The starting design was a 94-residue helical minibinder directed at the FAD assembly factor SdhE from Piscirickettsiaceae.

Target sequence: MTKMQDSETQQAWLNRTLFQCKRGNLETELLLVAYAPKLLTASKQQQTLFLKLLNESDQDLFYWLLPNSLAQRPSCSWIPEEYQTLIMDIRDNYLISTR

Starting binder sequence: GPPATEEERRAVGERLARRFREDLERAKERARREGRSTEEPEAVYRILIEVAERGGEFESLEALRRAVERIARELAGDRRLRAHALISAYLILQ

Co-folded model of the target and the binder:
């Protein structure tokens, strides 16, 4: 599955996805942008889930990604179950990659 | 619970400053290996170290956010660098 079109399609996909990470809340944008390149080697299911996450509101994304300004709570319980692993991966990637 | 004493806050700040300096050196080494400039990690970590050394307002994450924002405006003025420092502070303290 290593045709030339696959390589070009992956780059086009990444470029589109990075553009879709742009938003008004810069903290959210930076977390998403740092993660997106990891999706080039991820499953189609993971890529689709990330794009679905990008359609969530900026307010929800902010509190899911950076939750702790206000209250003590169980780990991840307010994050929709489908997103819990992805959100943790985005956070972890930022700490490993951009530091 | 009872508010942290000045001595307790200073001790936390010193520990965080040491951790941030260590993280900075690792980030600089990574940037060099990847052929990237070290300017961004240096600027971000300067903000975080300054927050920690000023005794830190670490009674809550809200207090930390306000301190990072205040100091970042003093040192950098760059919205992007402030955002990186905020993200780093929030994630490290979790």

All structures described here, and all gains, losses and neutral effects, were computed rather than measured.

Helix 4 of the binder supplied most of the interface. Its R79, A83 and L86 lay around target L26 and E27, while its H84 touched target L30 and hydrogen-bonded to target Y94. Binder I87 sat among target E27, L30, L31 and Y94, binder Y90 met target L66, and binder L91 rested against target L66, R91, Y94 and L95. On the flanks, helix 1 engaged the target's terminal R99, and helix 3 reached target loop residue N68. Each trial mutated the parent sequence, meaning the best binder design up to that point.

## Trial 1: R80K

The binder was changed by R80K, with no net effect on predicted binding. In helix 4, the arginine had only grazed target L26 and L30, whereas the lysine settled against L30. Both side chains are long and positively charged, which may explain their equivalence. The parent sequence was retained.

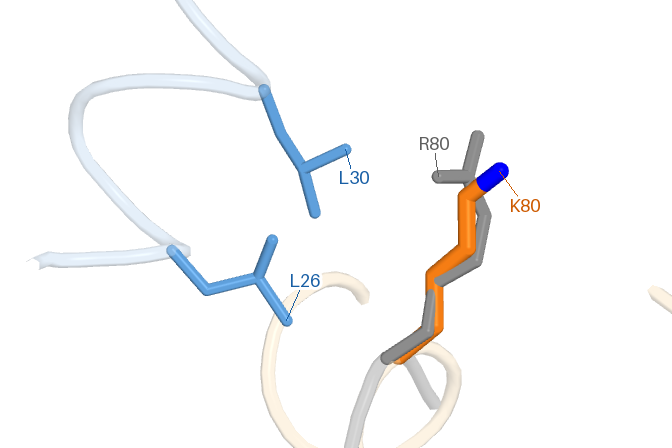
R80K beside target L26 and L30, with the old side chain in gray, the new one in orange and target residues in blue. These views use one predicted model apiece and draw its polar contacts as dashes; the text goes by what most predictions agree on, which may be fewer bonds.

## Trial 2: A89L and I92L

A89L and I92L together raised the predicted affinity. Both lay in helix 4, where position 89 had no lasting target contact before or after. Binder L92 rested against target L95, which the isoleucine had merely brushed, and binder Y90 gained contact with target P67. Leucine branches farther from the backbone and may have fitted this nonpolar spot better, although neither mutation was tested alone. Both were carried forward.

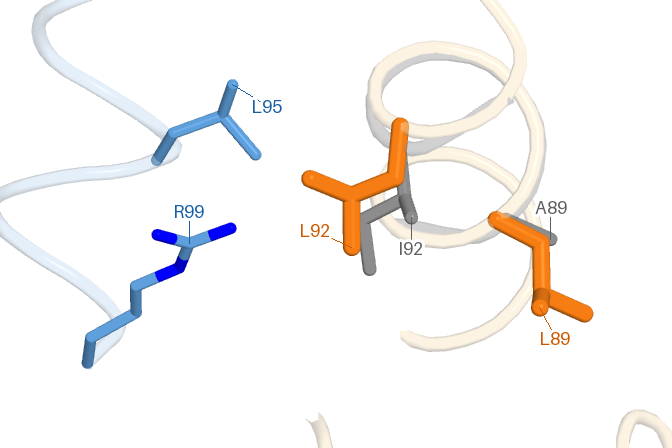
I92L and A89L, shown with target L95 and R99.

## Trial 3: L91V

For the L91V variant, binding was expected to decrease sharply relative to the parent sequence. Binder L91 had reached R91, Y94 and L95 on a target helix, but valine kept only L95. The shorter side chain probably left this patch underfilled, and a new contact between binder L92 and target R99 did not compensate. The mutation was discarded.

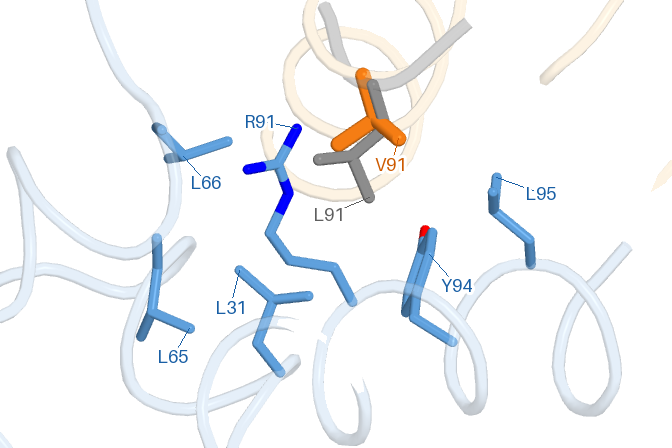
L91V among target L31, L65, L66, R91, Y94 and L95.

## Trial 4: Y45D

With Y45D in place, the target was predicted to be engaged far better. The tyrosine in helix 2 had only skimmed target T98 and R99, whereas the aspartate formed a salt bridge with R99. Exchanging a loosely placed ring for a complementary charge was the likely source of the gain. Y45D entered the parent sequence.

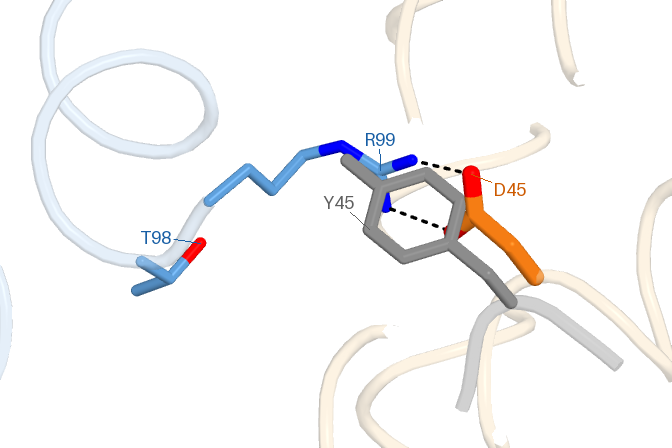
Y45D beside target T98 and R99.

## Trial 5: L61Q, I87H and L92Y

The binder was changed by L61Q, I87H and L92Y, and a severe impairment of modelled binding followed. In the parent sequence, L61 had lain against target F62, L66 and N68, I87 against target E27, L30, L31 and Y94, and L92 against target L95. The variant could not be placed reliably, so its contacts were unknown. A polar histidine in the largely hydrophobic site at position 87 was a plausible cause, but was not isolated. None of the mutations was kept.

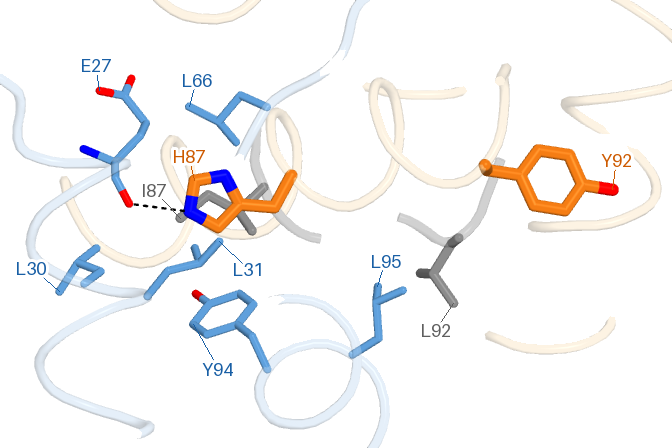
I87H and L92Y, shown with target E27, L30, L31, L66, Y94 and L95.

## Trial 6: R80H, Y90S and L92F

The combination of R80H, Y90S and L92F greatly lowered the computed affinity. Binder S90 preserved the tyrosine's contact with target L66 and a hydrogen bond to the target P67 backbone, but lost its packing against target P67 and L70. Binder H80 met target L26 and L30, and binder F92 stayed on target L95. The binder also shifted, bringing its R19 and E22 to target T98 and separating its L91 from target Y94. Loss of the ring at position 90 may have contributed. The parent sequence stood.

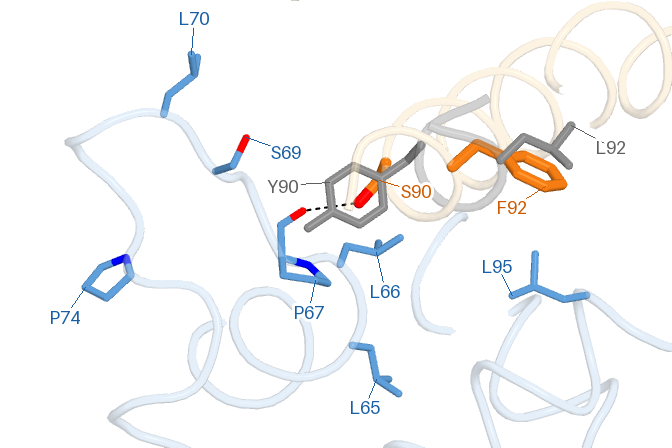
Y90S and L92F, with target residues including L66, P67, L70 and L95.

## Trial 7: A43R, R65K and V68L

Once A43R, R65K and V68L were introduced, binding was expected to increase. In helix 3, R65 had formed a salt bridge with target E27, whereas K65 hydrogen-bonded to the backbone of target N68. Binder positions 43 and 68 made no persistent target contact in either design. The pose changed, and binder L91 gained contact with target L66. The benefit may have reflected this reseating, though no single mutation could be credited. All three were carried forward.

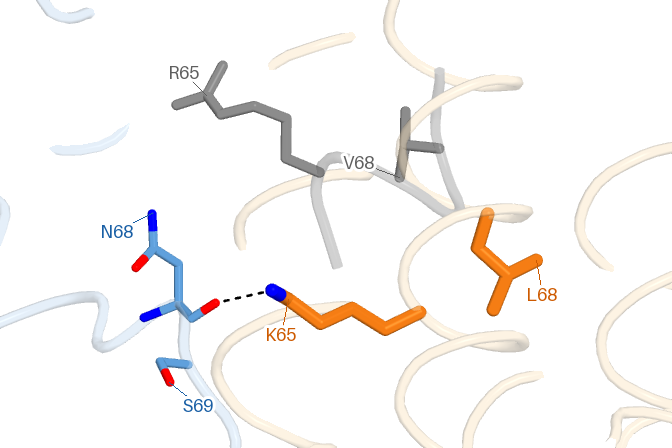
R65K and V68L with target N68 and S69, the old binder superimposed on the new pose.

## Trial 8: A63D, K65A and H84R

With A63D, K65A and H84R in place, predicted engagement was worse than for the parent sequence. Binder position 65 gave up its hydrogen bond to target N68 and, along with binder R66, touched target L70. Binder R84 only grazed target Y94, losing the histidine's hydrogen bond there and its contact with target L30. Binder Y90 left target N68, while position 63 remained off the interface. A looser hold on the target loop was one possible explanation. The variant was dropped.

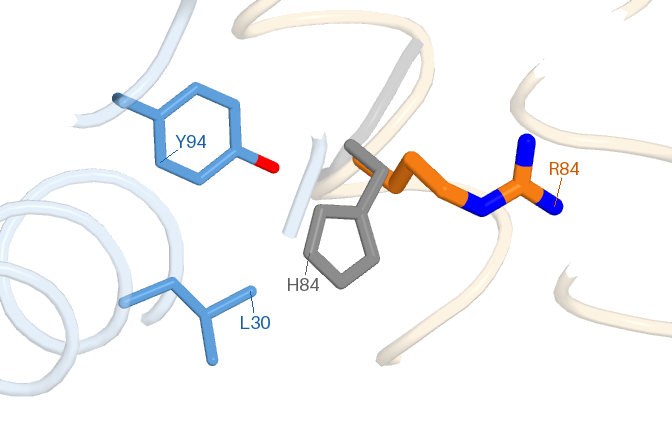
H84R beside target L30 and Y94.

## Trial 9: L86R

The binder was changed by L86R, which strongly impaired predicted binding. Like the leucine, the arginine lay against target E27, and it added a salt bridge to that residue. The contacts therefore did not explain the loss. One possibility was that stripping water from the charged group cost more than the pairing returned. Leucine was retained.

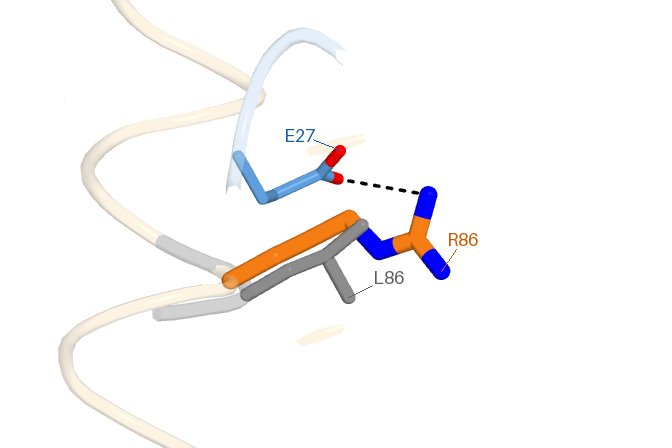
L86R beside target E27.

## Trial 10: L86Y and Y90V

Relative to the parent sequence, L86Y with Y90V lowered the modelled affinity substantially. Binder Y86 maintained contact with target E27, while binder V90 kept target L66 but no longer reached N68. Extra bulk at position 86, shorter reach at position 90, or both could have been responsible. Neither mutation was adopted.

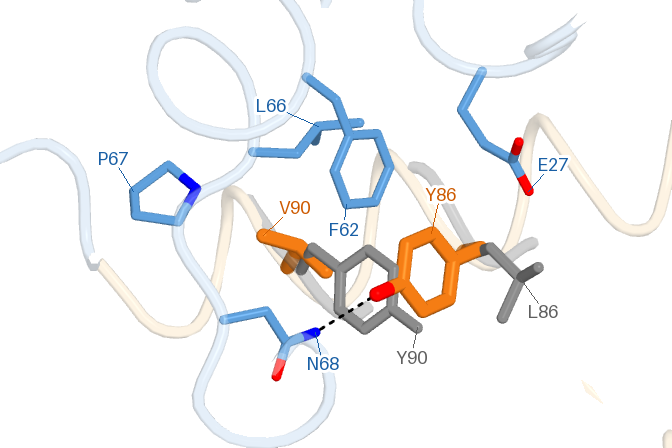
Y90V and L86Y, shown with target E27, F62, L66, P67 and N68.

## Trial 11: P41A, H84F and L89V

For the variant carrying P41A, H84F and L89V, binding was expected to fall steeply. Binder F84 still lay against target L30 and Y94 but lacked the histidine's hydrogen bond, and binder Y90 gained contact with target F62. Binder positions 41 and 89 had no stable target contacts before or after. These modest changes did not readily account for the loss, leaving open an effect on the binder's own fold. The parent sequence was unchanged.

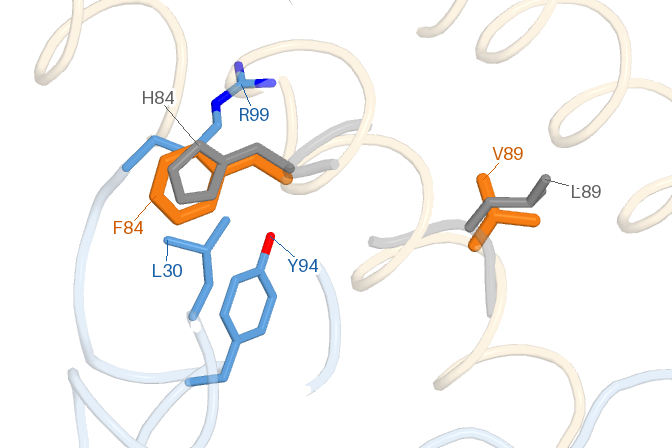
H84F and L89V, shown with target L30, Y94 and R99.

## Trial 12: R26Q, K65N and L86V

With R26Q, K65N and L86V in place, computed engagement of the target was far worse. Binder R26 and K65 had hydrogen-bonded to the backbones of target T98 and N68, respectively, and neither replacement held a contact. Binder V86 still touched target E27. The pose moved, parting binder R19 from target L95, binder H84 from target L30, and binder L91 from target L66. Releasing both flanks may have unsettled the central packing. The mutations were discarded.

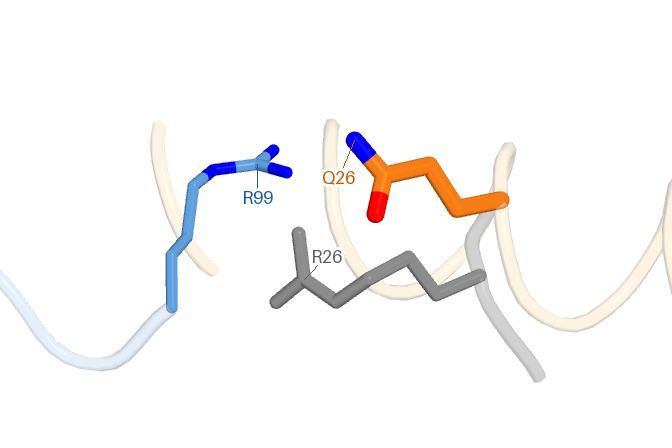
R26Q with target R99, the old binder superimposed on the new pose.

## Trial 13: H84V

The binder was changed by H84V, and predicted binding was essentially unaffected. Valine made only glancing contact with target L30 and Y94 and lost the hydrogen bond to Y94, while binder R79 gained one to the backbone of target G24. The histidine's interactions thus appeared dispensable or replaceable, suggesting that their loss alone did not explain trials 8 and 11. The parent sequence kept H84.

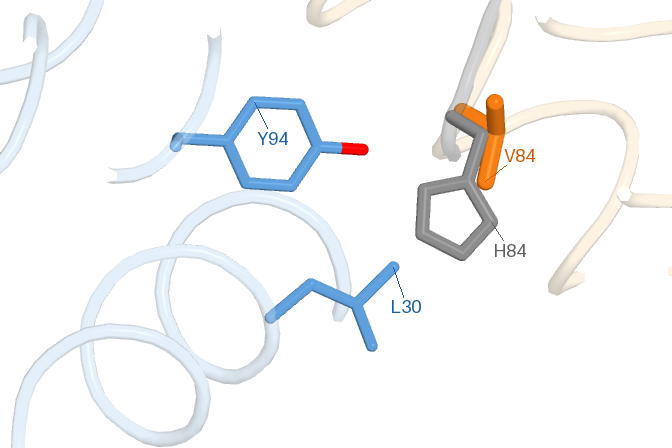
H84V beside target L30 and Y94.

## Trial 14: L61F

L61F neither raised nor lowered the predicted affinity appreciably. Although this helix 3 position had touched the target in earlier designs, neither leucine nor phenylalanine did so consistently here, which probably explained the tolerance. The mutation was not carried forward.

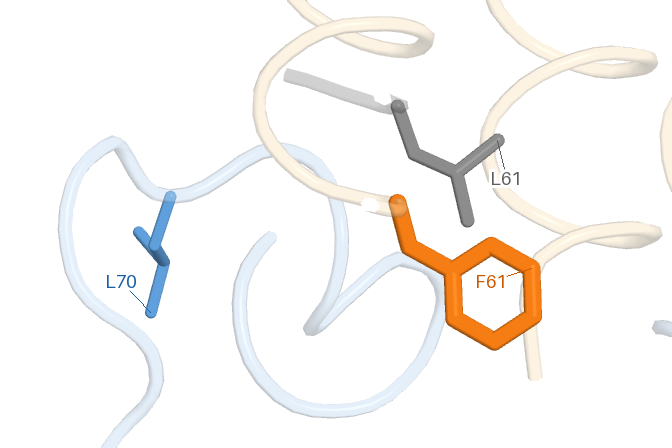
L61F, shown with target L70.

## Trial 15: E22N and I87Y

Once E22N and I87Y were introduced, binding was expected to decrease greatly. Binder E22 had scarcely reached target R99, whereas binder I87 had been surrounded by target E27, L30, L31, L66 and Y94. No dependable bound arrangement emerged for the variant. As in trial 5, a polar ring may have fitted poorly at position 87, although a role for E22N could not be excluded. Both mutations were dropped.

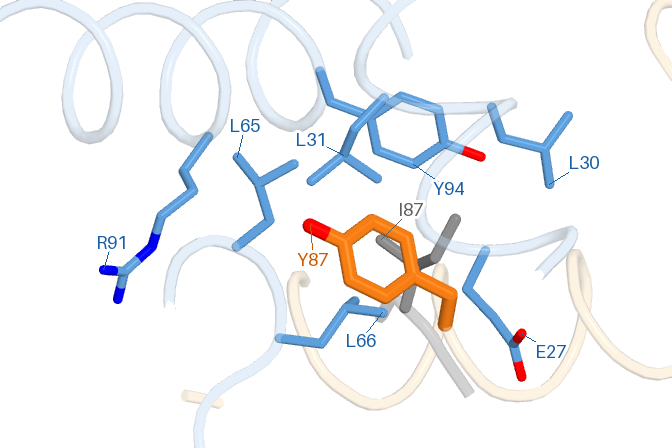
I87Y among target E27, L30, L31, L65, L66, R91 and Y94.

## Trial 16: Y90M

With Y90M in place, the target was predicted to be engaged far less well. Methionine preserved the tyrosine's contact with target L66 but not with N68, and a new backbone hydrogen bond between binder H84 and target Y94 did not offset the change. This single mutation suggested that the target loop favored tyrosine's broad, rigid side chain, consistent with the serine and valine variants. Y90 was retained.

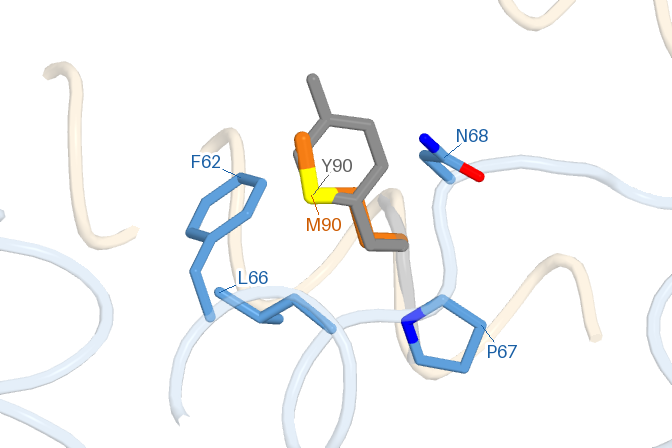
Y90M beside target F62, L66, P67 and N68.

## The final design and the target's preferences

The best design overall came from trial 7. It carried A43R, Y45D, R65K, V68L, A89L and I92L, and its predicted binding was far better than that of the starting design.

Final binder sequence: GPPATEEERRAVGERLARRFREDLERAKERARREGRSTEEPERVDRILIEVAERGGEFESLEALKRALERIARELAGDRRLRAHALISLYLLLQ

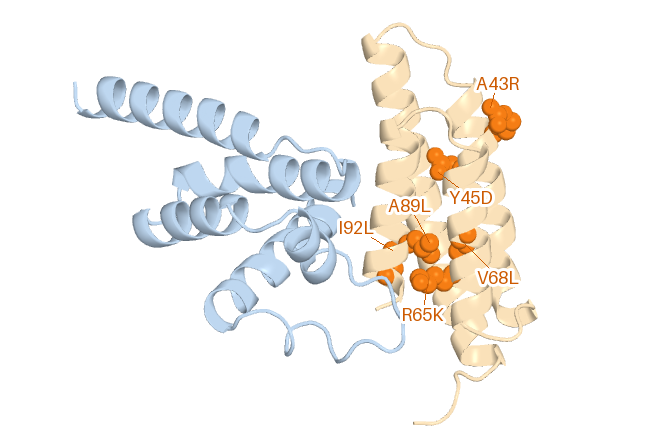
The whole final complex, with the target in pale blue, the binder in pale orange and side chains that differ from the start as orange spheres.

The predictions favored a largely hydrophobic face on binder helix 4: isoleucine at 87 among target L30, L31, L66 and Y94, leucine at 91 reaching target L66, R91 and L95, leucine at 86 against target E27, and tyrosine at 90 beside target L66 and N68. Leucines at binder positions 89 and 92 were favored as a pair.

Around that face, the favored design used polar side chains, with binder R19, R26 and K65 hydrogen-bonding to the target backbone at L95, T98 and N68, respectively. Aspartate at binder position 45 gave the clearest predicted gain, although its salt bridge to target R99 was not among the final contacts. Lysine at 80, valine at 84 and phenylalanine at 61 were tolerated in the binder. The predictions argued against shortening binder L91, replacing binder Y90 or placing arginine at 86 and, less certainly because other mutations accompanied them, against polar rings at 87 or removing the hydrogen bonds on the flanks.